# A nanobody against acyl-CoA thioesterase

The nanobody covers two helical stretches and the neighbouring loops and strands of acyl-CoA thioesterase from a Planctomycetota bacterium. This surface combines nonpolar leucine, isoleucine and proline side chains with accessible backbone and a pair of glutamates.

Target sequence: MAGFAKEFQVRSYELDSLGHLNNAVFFSYLEEATWQALADRGLPFRGFAQLGWWPVVVHAALDFHVELLPGDVVEVRGWPESYGNTSMSLGYEIVRVSDGAKAASGRRVWVITLTGGGKIPVPQELREALGEPC

Starting nanobody (VHH): QVQLVETGGGLVQAGGSLRLSCAASGNTSNIARMGWYRQAPGKQRELVAAILIGGFARYADSVQGRFTISRDNAKNAVYLQMNSLTPEDTAVYFCNARLKVTEEQPLPLRYWGQGTQVTVSS

Computed backbone of the complex, before any changes:
Amino acid sequence: MAGFAKEFQVRSYELDSLGHLNNAVFFSYLEEATWQALADRGLPFRGFAQLGWWPVVVHAALDFHVELLPGDVVEVRGWPESYGNTSMSLGYEIVRVSDGAKAASGRRVWVITLTGGGKIPVPQELREALGEPC
Amino acid sequence: QVQLVETGGGLVQAGGSLRLSCAASGNTSNIARMGWYRQAPGKQRELVAAILIGGFARYADSVQGRFTISRDNAKNAVYLQMNSLTPEDTAVYFCNARLKVTEEQPLPLRYWGQGTQVTVSS
Repeated sequence: MAGFAKEFQVRSYELDSLGHLNNAVFFSYLEEATWQALADRGLPFRGFAQLGWWPVVVHAALDFHVELLPGDVVEVRGWPESYGNTSMSLGYEIVRVSDGAKAASGRRVWVITLTGGGKIPVPQELREALGEPC
Repeated sequence: QVQLVETGGGLVQAGGSLRLSCAASGNTSNIARMGWYRQAPGKQRELVAAILIGGFARYADSVQGRFTISRDNAKNAVYLQMNSLTPEDTAVYFCNARLKVTEEQPLPLRYWGQGTQVTVSS
């Protein structure tokens, strides 16, 4: 089964004006969880220059279901939804560990590019690292 | 234009070890990743281990802790040390090389060896 999961603890400095986890920080958790998973699978952030390609986020969306507070522990789950020619879609859930509540869900779309901006086909090593879609 | 030649396959008893070697020749300066894949009869080819030119390695879950991939940059060679072999490791093992993509060559080109048989008897 494809996918990955990474844990984060909500920090007191990550809050919005109402004292809840800032919506923008949820997206930061998605990004960090994804890179941690790739690093565990032989594709660390520092290795991409050696490959010559770069995944670029061209779409990101989350639905927010439950507010999060400082000290909450969340599990960020990610999985490949689809592989296109030069693009791929990743699905995400953020789950509060204490009670299993789904705090957020959504997706990100990558386009795979050269440093100069040209698009390339999704490299096989990404499919190998992230697995087949469900 | 990369040619890959595998050596080191053969028959071994369960619990034994083998070392596979793969030498790359031709236009090797742009190789970014080398690795080993295997294919058992009736199954799809699967990744066993791969290593980036900078030394970052990945292993399939089924071989983690038993197999070690290494690279000799001076010889353009990659090795797979296979320990604690079981009959489930029986397969044809293929060397693979993947080139760095550039604006001049934007396709992630991959080259394959002809494969070497590994047979693990119980």

All structures and binding outcomes here are computed, so experiments could tell a different story. Numbering runs sequentially along each chain, with no antibody scheme. Each candidate makes swaps in the parent sequence, the best binder so far.

## The CDR loops across the site

The first candidate is G54R/R98L/V101A/R110Y. Binder Gly54 makes a backbone hydrogen bond to target Gln50, while binder Arg98 and Arg110 form salt bridges with target Glu125 and Glu128, respectively. Binder Val101 pairs its backbone with target Leu51 and rests against Gly52, Trp53, Leu114 and Ile120. The set is expected to weaken binding. No reliable pose emerges, but losing two positive charges and trimming a nonpolar contact could both contribute.

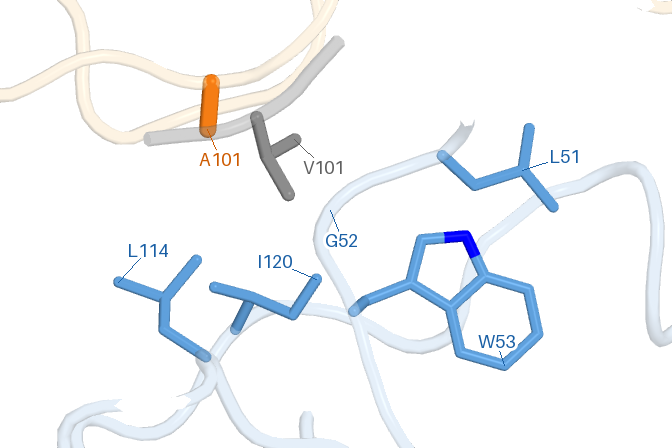
V101A overlaid on the parent pose near target Leu51, Trp53 and Leu114, with the old side chain gray, the new one orange and target residues blue. The close-ups each come from a single predicted structure, whose polar contacts are dashed; some don't hold up in repeat predictions, and the text doesn't count them.

L52T/I53Y/R58S/V101W changes binder Val101 along with three CDR2 residues. Of these, Leu52 lies against target Gly47 and Leu51, Ile53 meets target Gln50, and Arg58 touches target Arg41 and hydrogen-bonds to the backbone of Glu128. The predicted call is reduced binding. The new contacts are uncertain; tryptophan may be too large for the valine's space.

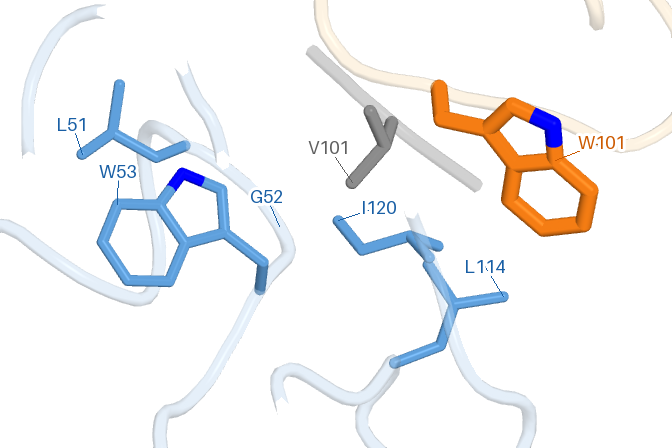
V101W overlaid on the parent pose beside target Trp53, Leu114 and Ile120.

R58N/E104A/P108L replaces the same arginine and two CDR3 residues: Glu104, which has no steady partner, and Pro108, which grazes target Pro121. The binder carrying these swaps is predicted to underperform the parent sequence. It cannot be placed reliably, and the old contacts do not single out a cause.

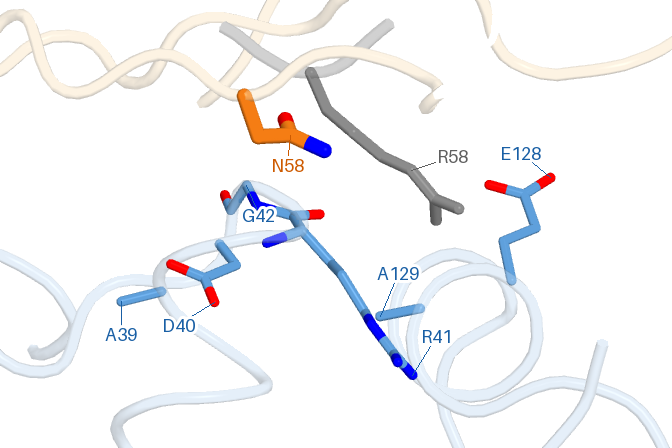
R58N with target Arg41, Gly42 and Glu128.

In L52V/A57V/P106V/L107G, the outgoing binder Leu52 contacts target Gly47 and Leu51, and binder Leu107 contacts target Pro121. Binder Ala57 only brushes target Gly42, as binder Pro106 does target Leu114 and Ile120. These swaps are expected to weaken binding. With no dependable pose, lost nonpolar packing is only a possible explanation.

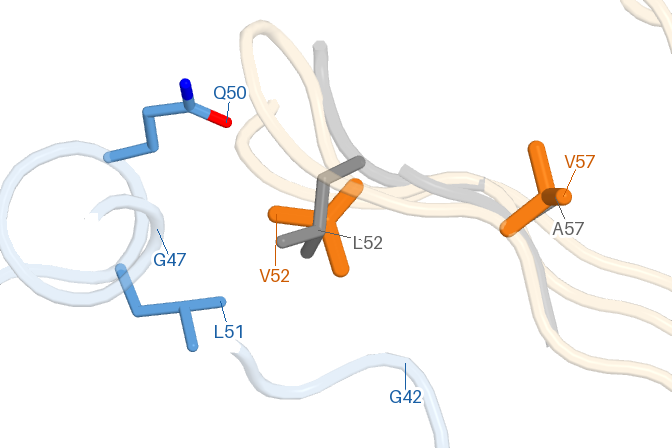
L52V/A57V overlaid on the parent pose near target Gly42, Gly47 and Leu51.

I53S/R98Y/R110S replaces the binder's isoleucine beside target Gln50 and its arginines at the glutamate pair, of which Arg110 also hydrogen-bonds to target Gln124. The prediction is reduced binding. The pose is unresolved, but neither tyrosine nor serine can form a salt bridge, which suggests that this acidic patch prefers positive partners.

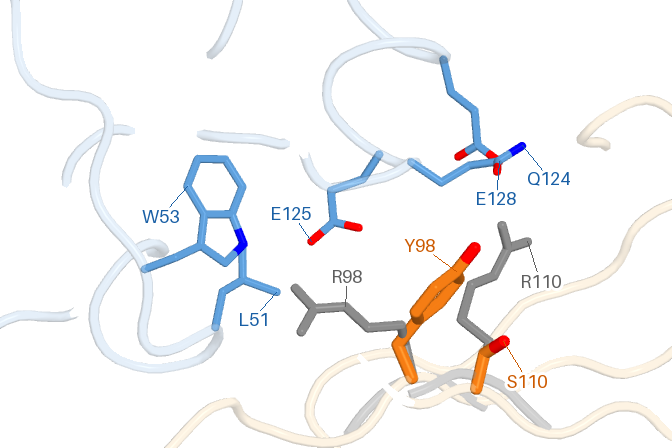
R98Y/R110S overlaid on the parent pose beside target Gln124, Glu125 and Glu128.

## The CDR3 rim and the CDR2 face

Q105E/P108L involves binder Gln105, which has no lasting target contact, and binder Pro108 at the edge of target Pro121. This candidate trails the parent sequence in predicted binding. It has no reliable pose, and such sparse original contacts do not explain the loss.

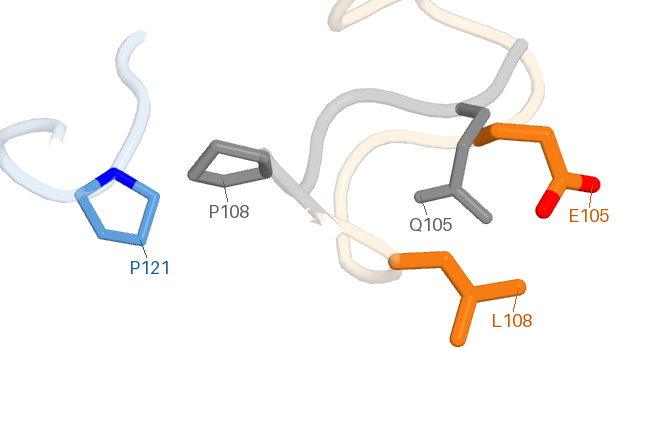
Q105E/P108L overlaid on the parent pose near target Pro121.

R58N/P106A/P108L changes the binder arginine that spans target Arg41 and Glu128, plus the two prolines that skim target Leu114, Ile120 and Pro121. The combination is expected to improve binding greatly, and it becomes the parent sequence.

Binder Asn58 hydrogen-bonds to the backbone of target Arg41 and sits against Arg41 and Gly42, a fit suited to a short amide. Binder Ala106 and Leu108 have no steady partners. Elsewhere, binder Leu52, Phe56 and Arg110 gain contacts with target Pro44, Ala39 and Glu125, respectively, while binder Arg33, Gly54 and Val101 lose links to target Glu128, Gln50 and Gly52. R58N and P108L also appear together in a losing candidate, so the gain seems to depend on the combination, perhaps through a CDR3 that settles differently without either proline.

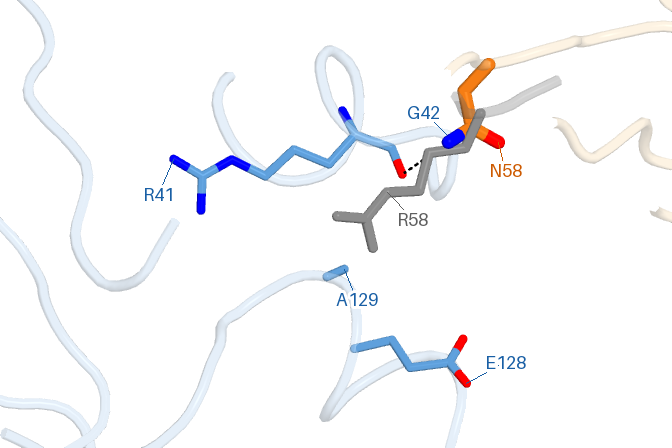
R58N beside target Arg41, Gly42, Glu128 and Ala129.

L52W/R98Y puts aromatic rings in place of binder Leu52, now against target Pro44 and Leu51, and binder Arg98, paired with target Glu125. The predicted call is sharply reduced binding. No clear pose results; crowding by tryptophan, the missing salt bridge or both may be responsible.

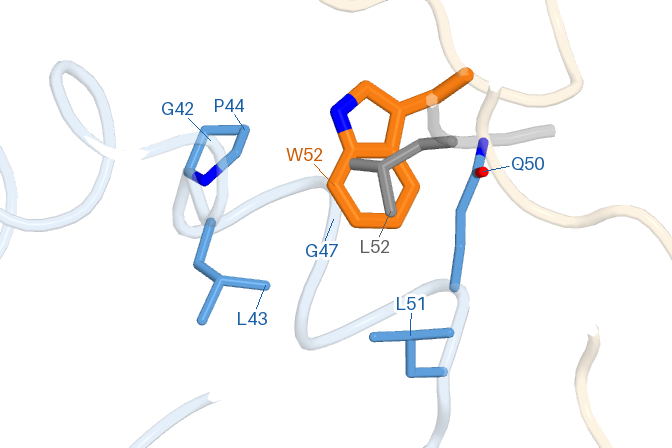
L52W among target Pro44, Gly47 and Leu51.

R33K/K100R/V101L/E103D keeps each side chain's chemical class. Binder Arg33 touches target Glu125, and binder Lys100 lies along target Gln50, Leu51 and Gly52. Binder Val101 meets target Leu51, Trp53, Leu114 and Ile120, while binder Glu103 grazes target Leu114. The binder carrying this set falls far behind the parent sequence in modelled binding. Its placement is uncertain, but the result suggests that length and shape matter at one or more of these positions.

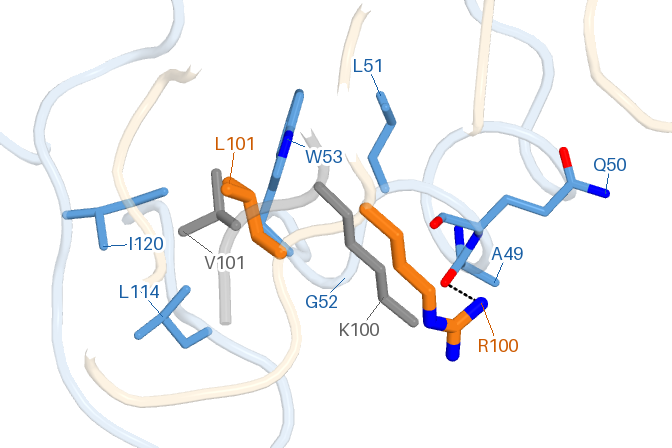
K100R/V101L near target Gln50, Leu51, Trp53 and Leu114.

E104A/L107E moves a negative charge along CDR3. Binder Glu104 lightly touches target Leu114, Gly118, Lys119 and Ile120, and binder Leu107 now has no steady partner. The pair is expected to improve binding and is carried forward. Binder Ala104 skims much the same surface, plus target Pro121, while binder Glu107 makes no stable contact. The contacts leave the gain unexplained, though alanine may suit those nonpolar neighbours better.

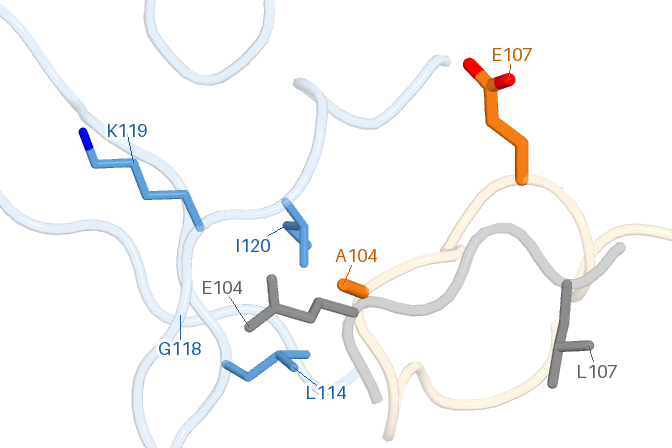
E104A/L107E with target Leu114, Lys119 and Ile120.

## The target helices and the Leu114 region

F56L/R98I/R110S replaces binder Phe56, which covers target Ala39, Gly42 and Pro44. It also replaces binder Arg98 and Arg110, both salt-bridged to target Glu125 and the latter to Glu128 as well. The prediction is much weaker binding. No trustworthy pose is available, but the loss fits the other candidates that remove these charges. The missing aromatic ring may add to it.

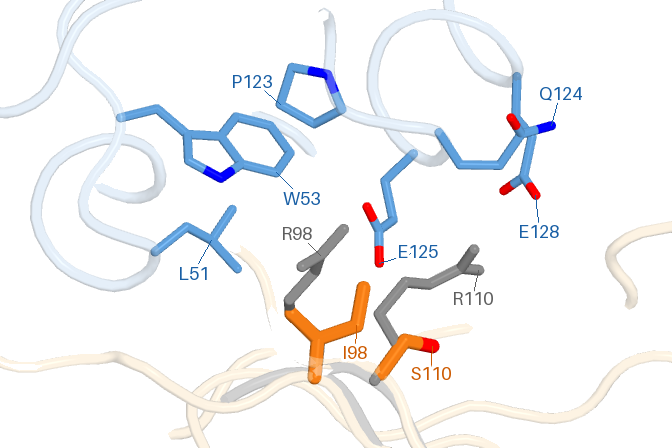
R98I/R110S overlaid on the parent pose near target Gln124, Glu125 and Glu128.

A32G/G54P/F56G/V101W alters binder Ala32, against target Leu51, and binder Gly54, just reaching target Gln50. It also replaces the binder's phenylalanine over target Pro44 and its valine beside target Trp53 and Leu114. This candidate is predicted to underperform the parent sequence by a wide margin. Its contacts are unresolved. The glycines remove packing surface, proline restricts the backbone and tryptophan adds bulk, so several causes are plausible.

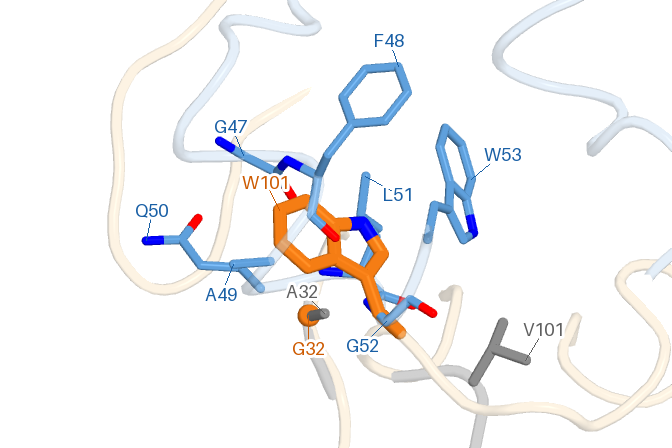
A32G/V101W overlaid on the parent pose beside target Gln50, Leu51 and Trp53.

In I53V/L99P/E103L/A106R, the outgoing binder Ile53 rests on target Gln50. Binder Leu99 grazes target Leu51, binder Glu103 grazes target Leu114 and Ile120, and binder Ala106 just reaches that same isoleucine. The set is expected to improve binding and becomes the parent sequence.

Binder Leu103 now packs against target Leu114 and Gly116, and binder Arg106 also leans on Leu114. Binder Val53 and Pro99 keep their predecessors' contacts, and binder Gly54 regains its hydrogen bond to target Gln50. Covering target Leu114 with leucine and the long arginine side chain is a likely benefit, though no swap is tested alone.

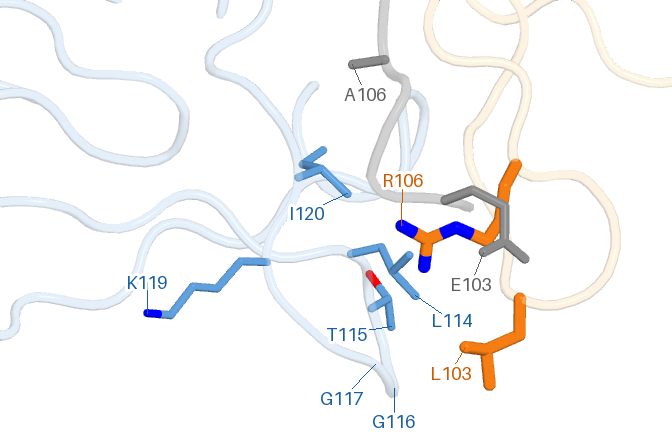
E103L/A106R near target Leu114, Gly116 and Ile120, with the earlier binder overlaid on the new pose.

N58I/R106K changes binder Asn58, against target Arg41 and Gly42, and binder Arg106, against target Leu114. The predicted call is greatly reduced binding. Binder Lys106 still reaches its partner, but binder Ile58 keeps only target Gly42. Nearby, binder Leu52 shifts from target Pro44 to Gly47 and Gln50, and binder Phe56 loses target Gly42. The branched isoleucine may displace CDR2, although the lysine cannot be ruled out.

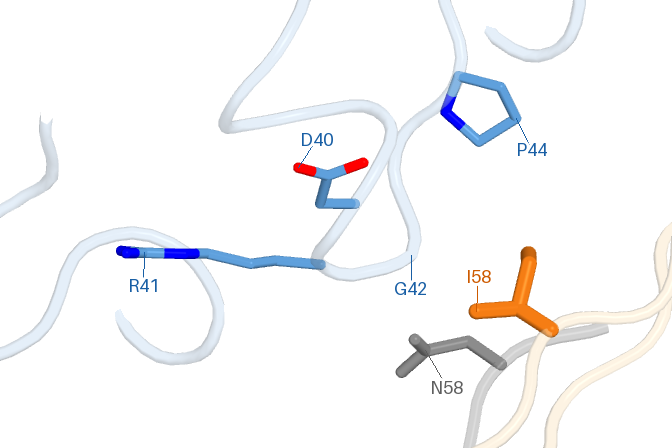
N58I beside target Arg41, Gly42 and Pro44.

L52M/K100H replaces binder Leu52, between target Pro44 and Leu51, and binder Lys100, along target Gln50 to Gly52. The binder carrying both is computed to bind far less well than the parent sequence. Its His100 adds hydrogen bonds to the target backbone at Ala49, Gln50 and Gly52, while its Met52 trades target Pro44 for Gly47. Binder Arg33, Gly54 and Leu103 respectively lose a salt bridge to target Glu125, a hydrogen bond to Gln50 and packing against Gly116. These scattered losses apparently outweigh the new bonds.

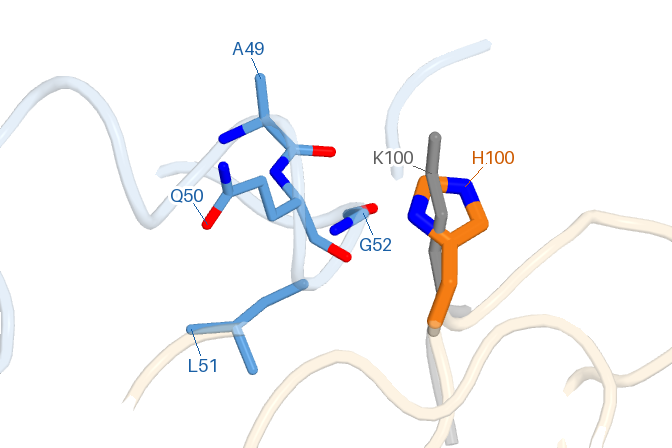
K100H with target Ala49, Gln50, Leu51 and Gly52.

R33M/L108F changes binder Arg33, salt-bridged to target Glu125, and binder Leu108, which now rests on target Ile120 and Pro121. The pair is expected to weaken binding severely. No reliable pose emerges. Methionine cannot keep the charge pairing and phenylalanine may fit poorly, so either could contribute.

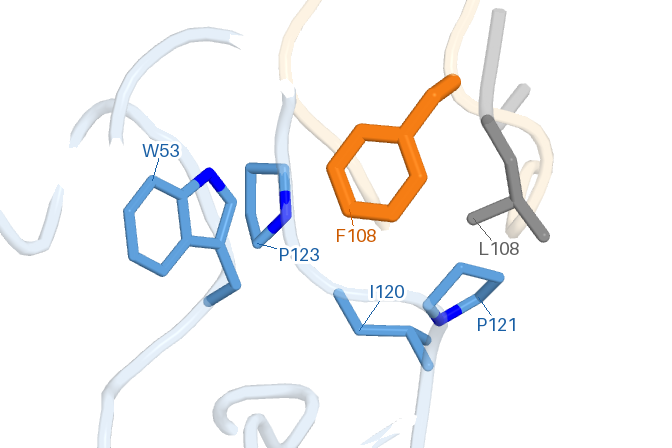
L108F near target Trp53, Ile120 and Pro121.

## The whole interface

The best design is the candidate that adds I53V/L99P/E103L/A106R. Relative to the start it carries I53V/R58N/L99P/E103L/E104A/P106R/L107E/P108L, with far better predicted binding and a confidently modelled interface.

Final nanobody: QVQLVETGGGLVQAGGSLRLSCAASGNTSNIARMGWYRQAPGKQRELVAAILVGGFANYADSVQGRFTISRDNAKNAVYLQMNSLTPEDTAVYFCNARPKVTLAQRELLRYWGQGTQVTVSS

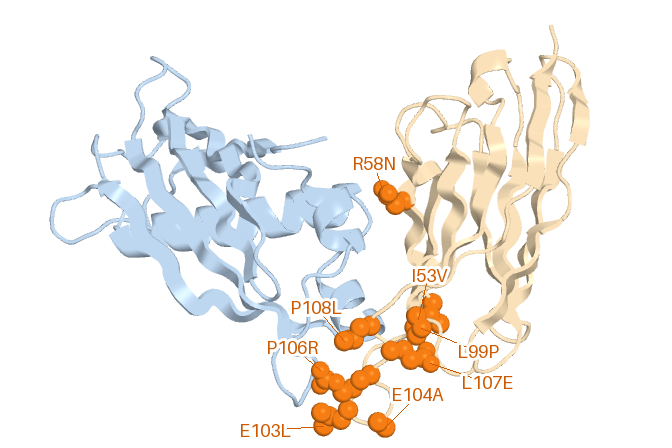
The final complex, with the target pale blue, the binder pale orange and side chains that differ from the start as orange spheres.

The predictions favor positive charge facing target Glu125 and Glu128, supplied by binder Arg33, Arg98 and Arg110, alongside a hydrogen bond from framework Tyr37. Around target Gln50 and Leu51, they favor small to medium residues (binder Ala32, Leu52, Val53, Gly54 and the backbone-paired Val101) together with Lys100. The target stretch from Arg41 to Pro44 suits binder Phe56 and the short, polar Asn58. Target Leu114, Ile120 and Pro121 suit aliphatic cover from binder Leu103, Leu108 and the stem of Arg106.

The predictions disfavor neutralizing the arginines at the acidic patch, placing large aromatics at binder positions 52, 101 or 108, and gaining local hydrogen bonds at the cost of contacts elsewhere. Because every candidate combines swaps, each preference for a single position remains an inference.